Scientist: The design is a nanobody against a DUF3127 domain-containing protein from Bacteroides gallinaceum.

The target sequence is: MSFEIGGKIIAVLDKRNGISASTNTPWSVQQYVIETHEQYPKKLCFDVFGEDKINQFNIQIGEELTVYFDINAREYQGRWYNSFRAWKVERTTSQPSIPAQPVIDDEKDELDILFGSSEEEPPF

The starting nanobody is: EVQLVESGGGVVQPGGSLRLSCVASRITAPPKYMAWYRQTPGNQRDWLATINDFGDALYADSVKGRFTVSRDNAKNTVYLQMNSLRPEDTALYYCRDLDGDYWGQGTLVTVSS

Folding the sequences together gives this model.
Amino acid sequence: MSFEIGGKIIAVLDKRNGISASTNTPWSVQQYVIETHEQYPKKLCFDVFGEDKINQFNIQIGEELTVYFDINAREYQGRWYNSFRAWKVERTTSQPSIPAQPVIDDEKDELDILFGSSEEEPPF
Amino acid sequence: EVQLVESGGGVVQPGGSLRLSCVASRITAPPKYMAWYRQTPGNQRDWLATINDFGDALYADSVKGRFTVSRDNAKNTVYLQMNSLRPEDTALYYCRDLDGDYWGQGTLVTVSS
Repeated sequence: MSFEIGGKIIAVLDKRNGISASTNTPWSVQQYVIETHEQYPKKLCFDVFGEDKINQFNIQIGEELTVYFDINAREYQGRWYNSFRAWKVERTTSQPSIPAQPVIDDEKDELDILFGSSEEEPPF
Repeated sequence: EVQLVESGGGVVQPGGSLRLSCVASRITAPPKYMAWYRQTPGNQRDWLATINDFGDALYADSVKGRFTVSRDNAKNTVYLQMNSLRPEDTALYYCRDLDGDYWGQGTLVTVSS
């Protein structure tokens, strides 16, 4: 059985690599948040496991995707914790990709004036 | 204050097998990602394997096909089954909780005749 969710990627979280002194750490996990376009939007935070899949899926903030995922739950001391792991993504309607670099533009403030809202979050 | 305790290390002949265990305690939520590393004297810790809570695993090329990571979520325990052991597998073996970045104290594996 498989599950799917379509929407816009609204967050790309930092990759989790091992803090290994070895330079050969070929594994990673990365989390993303997708938001549906329903009247009452739903959000799903899901994982991509492994550097190969992270690179293959190449998920960027702002993309419109259908994410295919598996579900699991773990119990601990009477509480249940859900997990969602993507195994496939599809792009049903192409839009130009936004560069996925977290590079901070020193002059970002000048660009934000067009939207009428002010700056991003205070922490550098 | 998560506590990870490895066990199952010991002395084994080349070609032998061992099964390591890592029990997580004092946790506030069940770990999602667990990993195994090893360290030889004078060297940095080398990554061996990572397992998620679906049971999917990733392996370093040096151990693929010989080592198998598995887990029992009900016991908050992760295992490393080591087969076809070689003298170069002699090391201190650590488990690691990747979510909270916690390490165990290590368990020694010695492969010698």

How does it sit on the target?

Colleague: All structures and outcomes here are computed, and only experiments could confirm them. Numbering is sequential along each chain, with no antibody scheme.

The binder's CDR1 lies against target R74, Y76 and Y81, with binder K32 and Y33 reaching target D47. In CDR2, T50, N52, D56 and L58 gather around target F49, while binder D53 and D56 form salt bridges with target R74 and R85, respectively. Binder F54 rests across the target strands carrying N72 and F84, and CDR3 touches target R16, I19 and W27.

Scientist: What does Y33→L + T50→Y do in the first round?

Colleague: The pair is predicted to be deleterious. Leucine in CDR1 still touches target V29 and F49, but has no hydroxyl to keep the hydrogen bond to D47. In CDR2, position 50 trades target F49 for W27. Binder D99 gains a salt bridge to target R16, apparently too little to compensate. Either substitution could be responsible, and the start remains the running best.

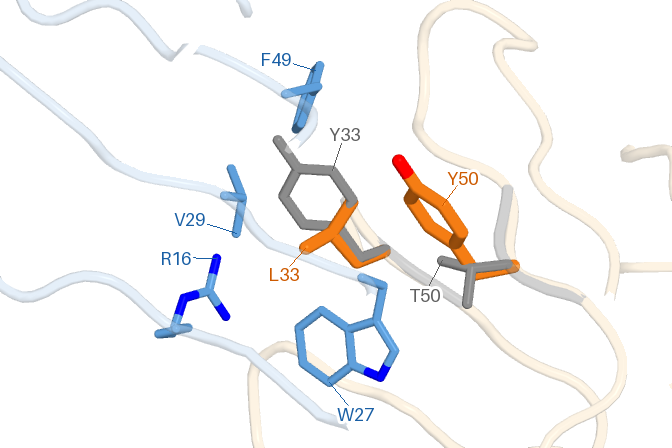
Y33→L + T50→Y near target R16, W27, V29 and F49, with the old binder laid onto the new pose, old side chains gray, new ones orange and target residues blue. Only one of the repeated predictions is pictured each time, with dashes for its possible hydrogen bonds; a bond that most other predictions lack is treated as absent in the text.

Scientist: And N52→V, in CDR2?

Colleague: That is predicted to be strongly deleterious. Valine touches target F49 as asparagine does, but binder T50 and D56 lose contact with that ring. Binder I27 also loses its backbone hydrogen bond to target Y76, which binder N76 now touches. A branched, nonpolar side chain may unsettle the loop and shift how the nanobody sits.

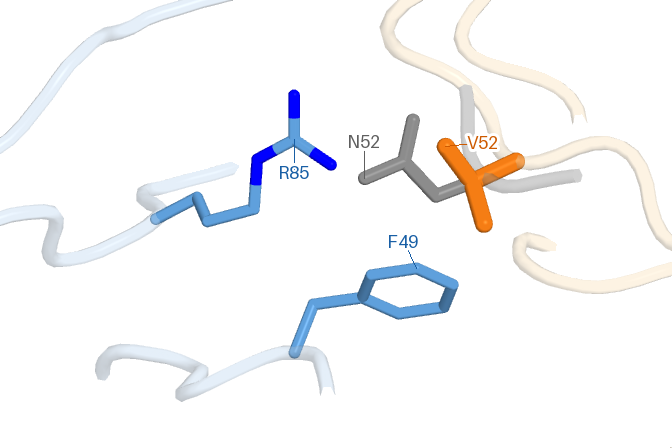
N52→V beside target F49 and R85.

Scientist: What about P31→L, in CDR1?

Colleague: It is predicted to be neutral, so proline stays. Proline only grazes target R74, whereas leucine makes a backbone hydrogen bond to it. That bond brings no evident gain, and neither side chain seems to contribute much.

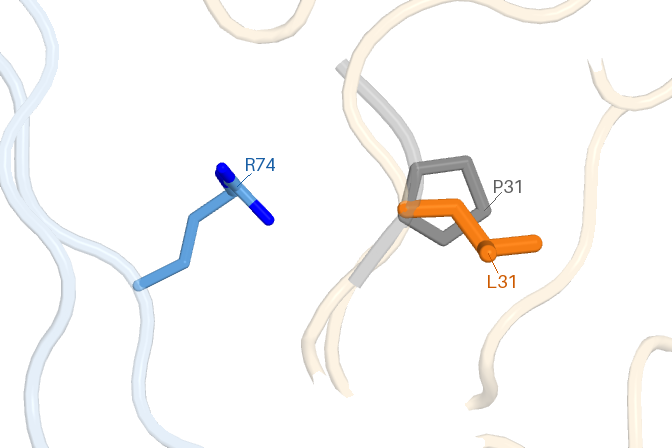
P31→L next to target R74.

Scientist: How does L58→T fare in CDR2?

Colleague: The prediction is strongly deleterious. Leucine lies against target W27 and F49, a good match of hydrocarbon to aromatic rings. Shorter, more polar threonine probably covers them poorly, but the variant cannot be placed reliably, so its contacts are unknown.

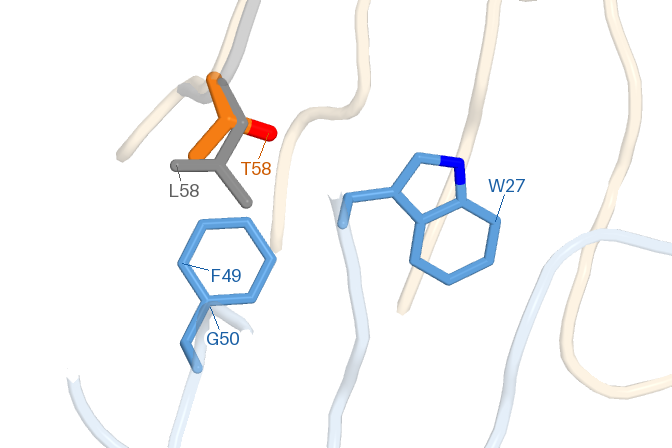
L58→T laid onto the earlier pose, with target W27, F49 and G50.

Scientist: What happens with D53→H + L98→W?

Colleague: Together they are predicted to be strongly deleterious. In the running best, D53 pairs with target R74 and hydrogen-bonds to S83, while L98 in CDR3 touches target W27 and makes a backbone hydrogen bond to R16. Histidine removes the negative charge and tryptophan adds bulk. With no dependable model of the complex, the cause stays open.

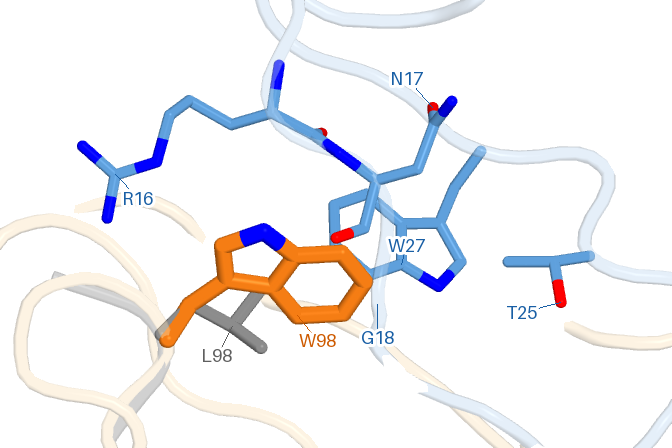
L98→W laid onto the earlier pose, near target R16, T25 and W27.

Scientist: And D53→Q + D99→E?

Colleague: This round is also predicted to be strongly deleterious, and the binding geometry is uncertain. Glutamine can hydrogen-bond but cannot form a salt bridge with target R74. Binder D99 in CDR3, which has a backbone hydrogen bond to target R16, becomes longer with the same charge. The two effects cannot be separated.

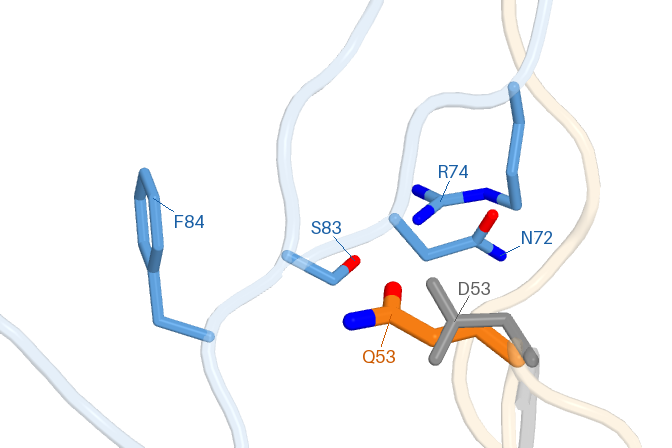
D53→Q laid onto the earlier pose, among target N72, R74, S83 and F84.

Scientist: What comes of D53→Y + R96→Y?

Colleague: A strongly deleterious effect is predicted, with no trustworthy placement. Aromatic rings replace both the acid facing target R74 and the CDR3 arginine resting on target I19. Every pair so far that removes the charge at binder position 53 fares badly. That suggests an acid is useful there, though each pair carries a second substitution.

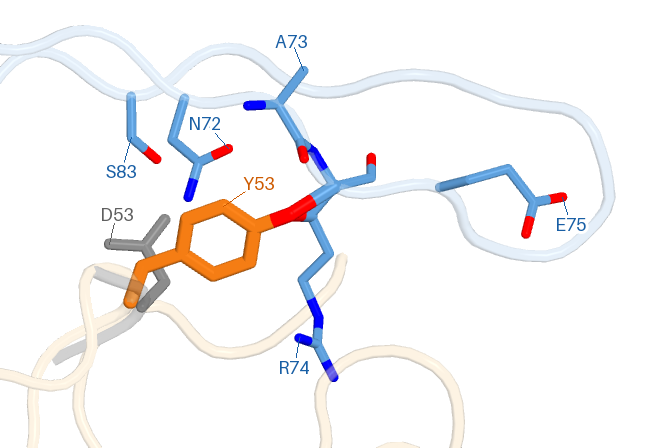
D53→Y with target N72, R74, E75 and S83.

Scientist: How about P30→G + N52→D?

Colleague: The combination is predicted to be deleterious. Glycine in CDR1 keeps the backbone hydrogen bond to target R74, but loses the proline ring's packing against R74, Y76 and Y81. Aspartate at 52 stays on target F49 and adds a salt bridge to R85. Lost packing and a more flexible loop plausibly outweigh the new charge pair.

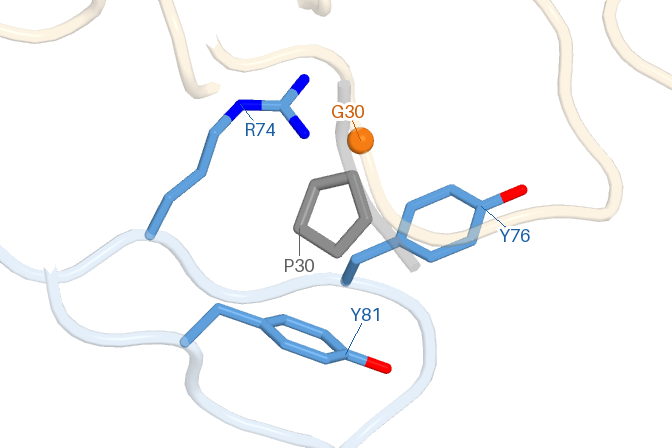
P30→G beside target R74, Y76 and Y81.

Scientist: What does N52→W do?

Colleague: It is predicted to be strongly deleterious. Tryptophan touches target F49 just as asparagine does, so the contacts do not explain it. Since valine also does badly and the aspartate pair suffers less, this position may prefer a small polar side chain.

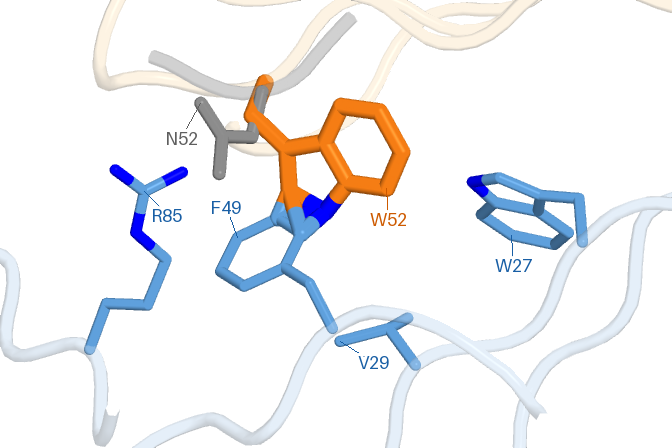
N52→W among target W27, V29, F49 and R85.

Scientist: And I27→M + D56→E?

Colleague: These are predicted to be beneficial, and both enter the running best. Methionine in CDR1 keeps the packing and backbone hydrogen bond with target Y76. Glutamate in CDR2 still lies against target F49 and R85 and keeps the salt bridge to R85. Elsewhere, binder D99 gains a salt bridge to target R16. The longer side chains may let the same contacts settle more comfortably, but neither can be credited alone.

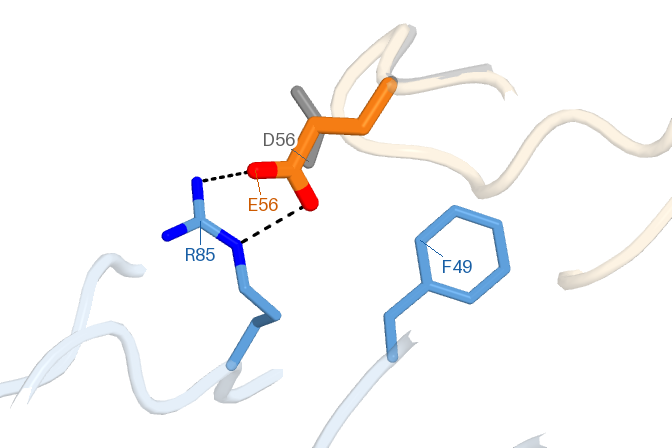
D56→E beside target F49 and R85.

Scientist: On that background, what does L58→Y do?

Colleague: Tyrosine there is predicted to be strongly deleterious. Leucine touches target W27, F49 and G50, and tyrosine retains only F49. Binder T50 picks up target W27, but hydrogen bonds from binder M27 to target Y76 and binder D46 to target S20 disappear, as does the packing of binder P30 against target R74. Binder D53 also comes near the like-charged target D47. The larger ring seems to displace the wider interface.

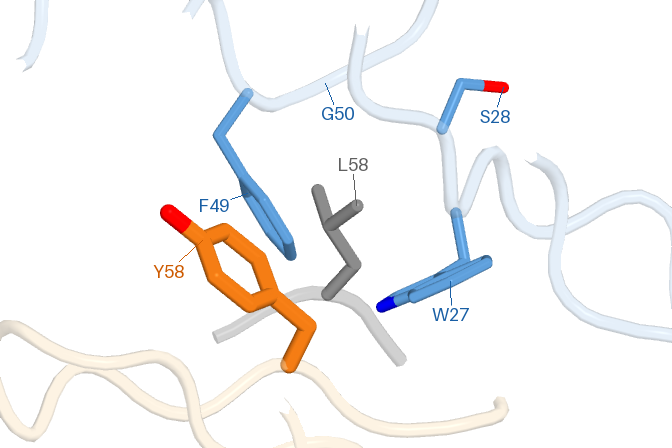
L58→Y with target W27, S28, F49 and G50.

Scientist: What about T50→Y by itself?

Colleague: Alone, it is predicted to be strongly deleterious. Threonine sits against target F49, and a rigid aromatic ring may be hard to fit there, although the variant's position is too uncertain to tell. The milder loss in the first round might reflect room left by Y33→L, but the backgrounds differ in other ways too.

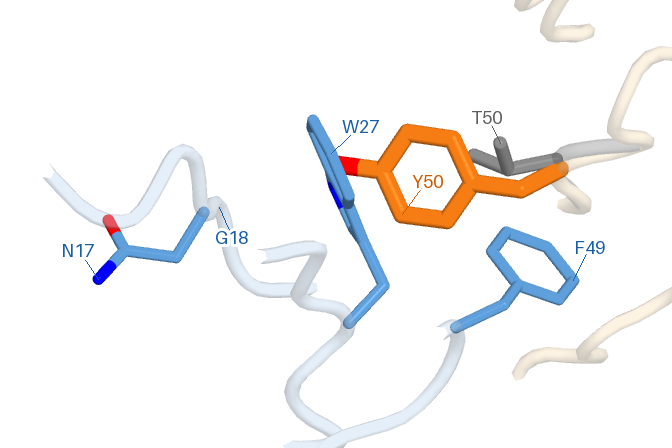
T50→Y laid onto the earlier pose, near target N17, G18, W27 and F49.

Scientist: How does P30→V + L58→F turn out?

Colleague: It is predicted to be strongly deleterious, and no reliable arrangement emerges. Valine removes the ring that lies against target R74, Y76 and Y81. Phenylalanine puts a wider, flatter group where leucine meets target W27, F49 and G50. Both are hydrophobic, so shape may matter more than greasiness at one or both sites.

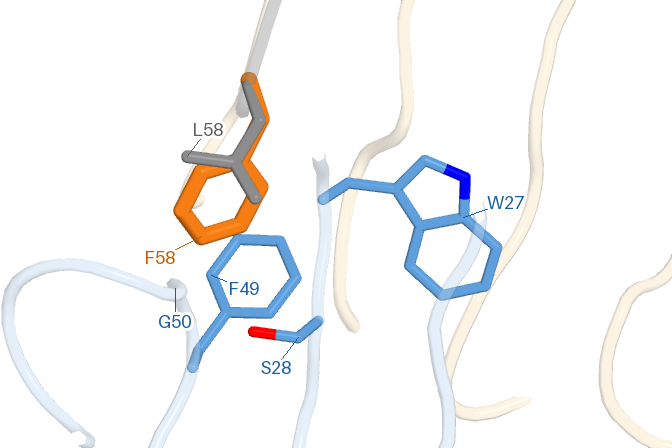
L58→F laid onto the earlier pose, with target W27, S28, F49 and G50.

Scientist: And P30→Q?

Colleague: This single substitution is predicted to be strongly deleterious. Glutamine's contacts cannot be assigned with confidence. Proline probably both stiffens CDR1 and offers a compact surface to target Y76 and Y81, which would also fit the losses in the glycine and valine pairs.

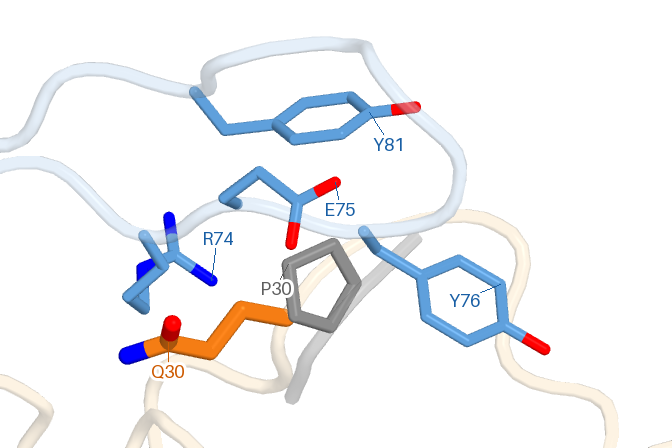
P30→Q laid onto the earlier pose, beside target R74, E75, Y76 and Y81.

Scientist: What does T50→M give?

Colleague: It is predicted to be beneficial and joins the running best. Where threonine touches target F49, methionine reaches both F49 and W27. Its flexible, nonpolar chain can probably bend to fit these rings in a way that tyrosine cannot.

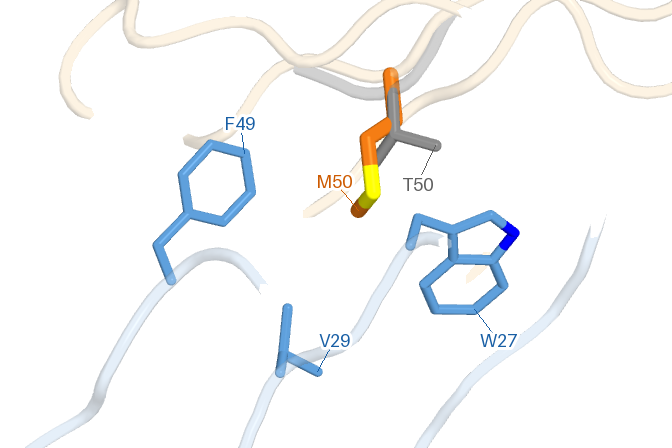
T50→M among target W27, V29 and F49.

Scientist: What about I51→V + D53→E, both in CDR2?

Colleague: The predicted effect is neutral, so neither is kept. Position 51 only brushes target F49 with either side chain. Glutamate at 53 keeps the backbone hydrogen bond to target N72, the hydrogen bond to S83 and the packing against R74. It loses the salt bridge but adds packing against target S83, so that bridge appears dispensable, at least in this pair.

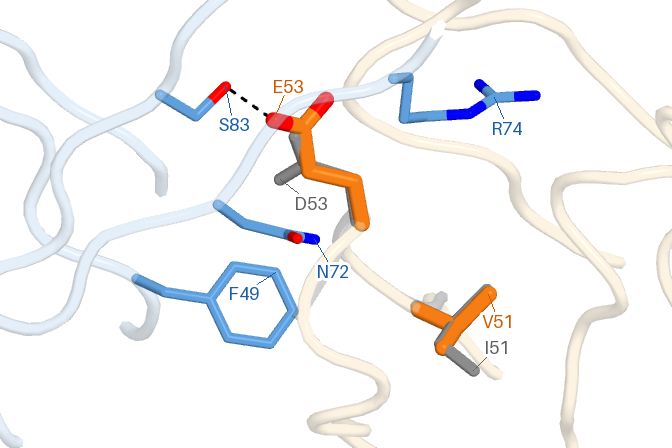
I51→V + D53→E with target F49, N72, R74 and S83.

Scientist: And P30→I + F54→W?

Colleague: That pair is predicted to be strongly deleterious, leaving the pose unresolved. Binder F54 in CDR2 spans target D70 to N72 and S83 to R85, where tryptophan may be too large. However, replacing binder P30 could account for the loss by itself.

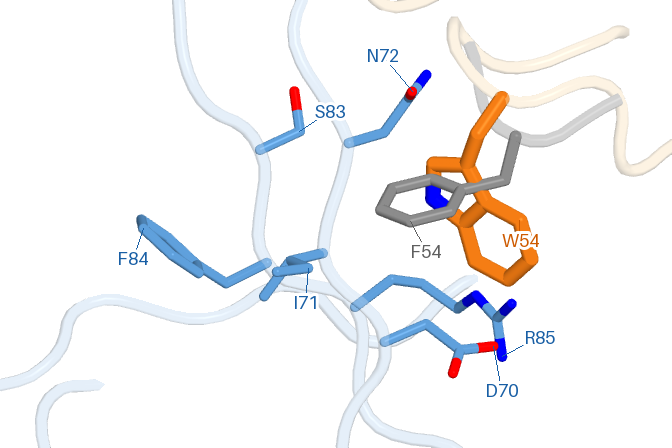
F54→W laid onto the earlier pose, against target D70, I71, N72, S83, F84 and R85.

Scientist: Which design is best overall?

Colleague: The one carrying I27→M + T50→M + D56→E. Together these are predicted to be strongly beneficial relative to the start, and the interface is modelled with confidence.

Its sequence is: EVQLVESGGGVVQPGGSLRLSCVASRMTAPPKYMAWYRQTPGNQRDWLAMINDFGEALYADSVKGRFTVSRDNAKNTVYLQMNSLRPEDTALYYCRDLDGDYWGQGTLVTVSS

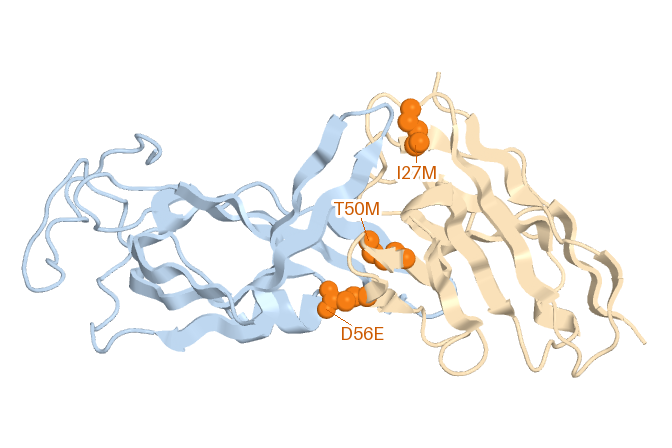
The whole final complex, with the target pale blue, the binder pale orange and the side chains from I27→M + T50→M + D56→E as orange spheres.

Scientist: So what does this target want from a binder?

Colleague: The predictions favor nonaromatic, hydrophobic side chains at binder positions 50 and 58, with methionine spanning target W27 and F49, and leucine against F49 and G50. Nearby, they favor keeping the small, polar binder N52. In CDR1, they favor proline at 30 against target R74, Y76 and Y81, and the best design retains K32 and Y33 as partners for target D47.

Acids appear to suit the target's basic residues. Binder D53 faces target R74, with glutamate tolerated alongside I51→V. Binder E56, favored together with M27, pairs with target K53 and R85 in the final model. Between the acids, binder F54 covers the target strands, while framework D46, W47 and D61 meet the target stretch from S20 to W27.

The predictions argue against replacing binder P30, placing tyrosine at 50 or 58, shortening 58 to threonine, or putting valine or tryptophan at 52. Less certainly, because the evidence comes from pairs, they also disfavor removing the acid at 53.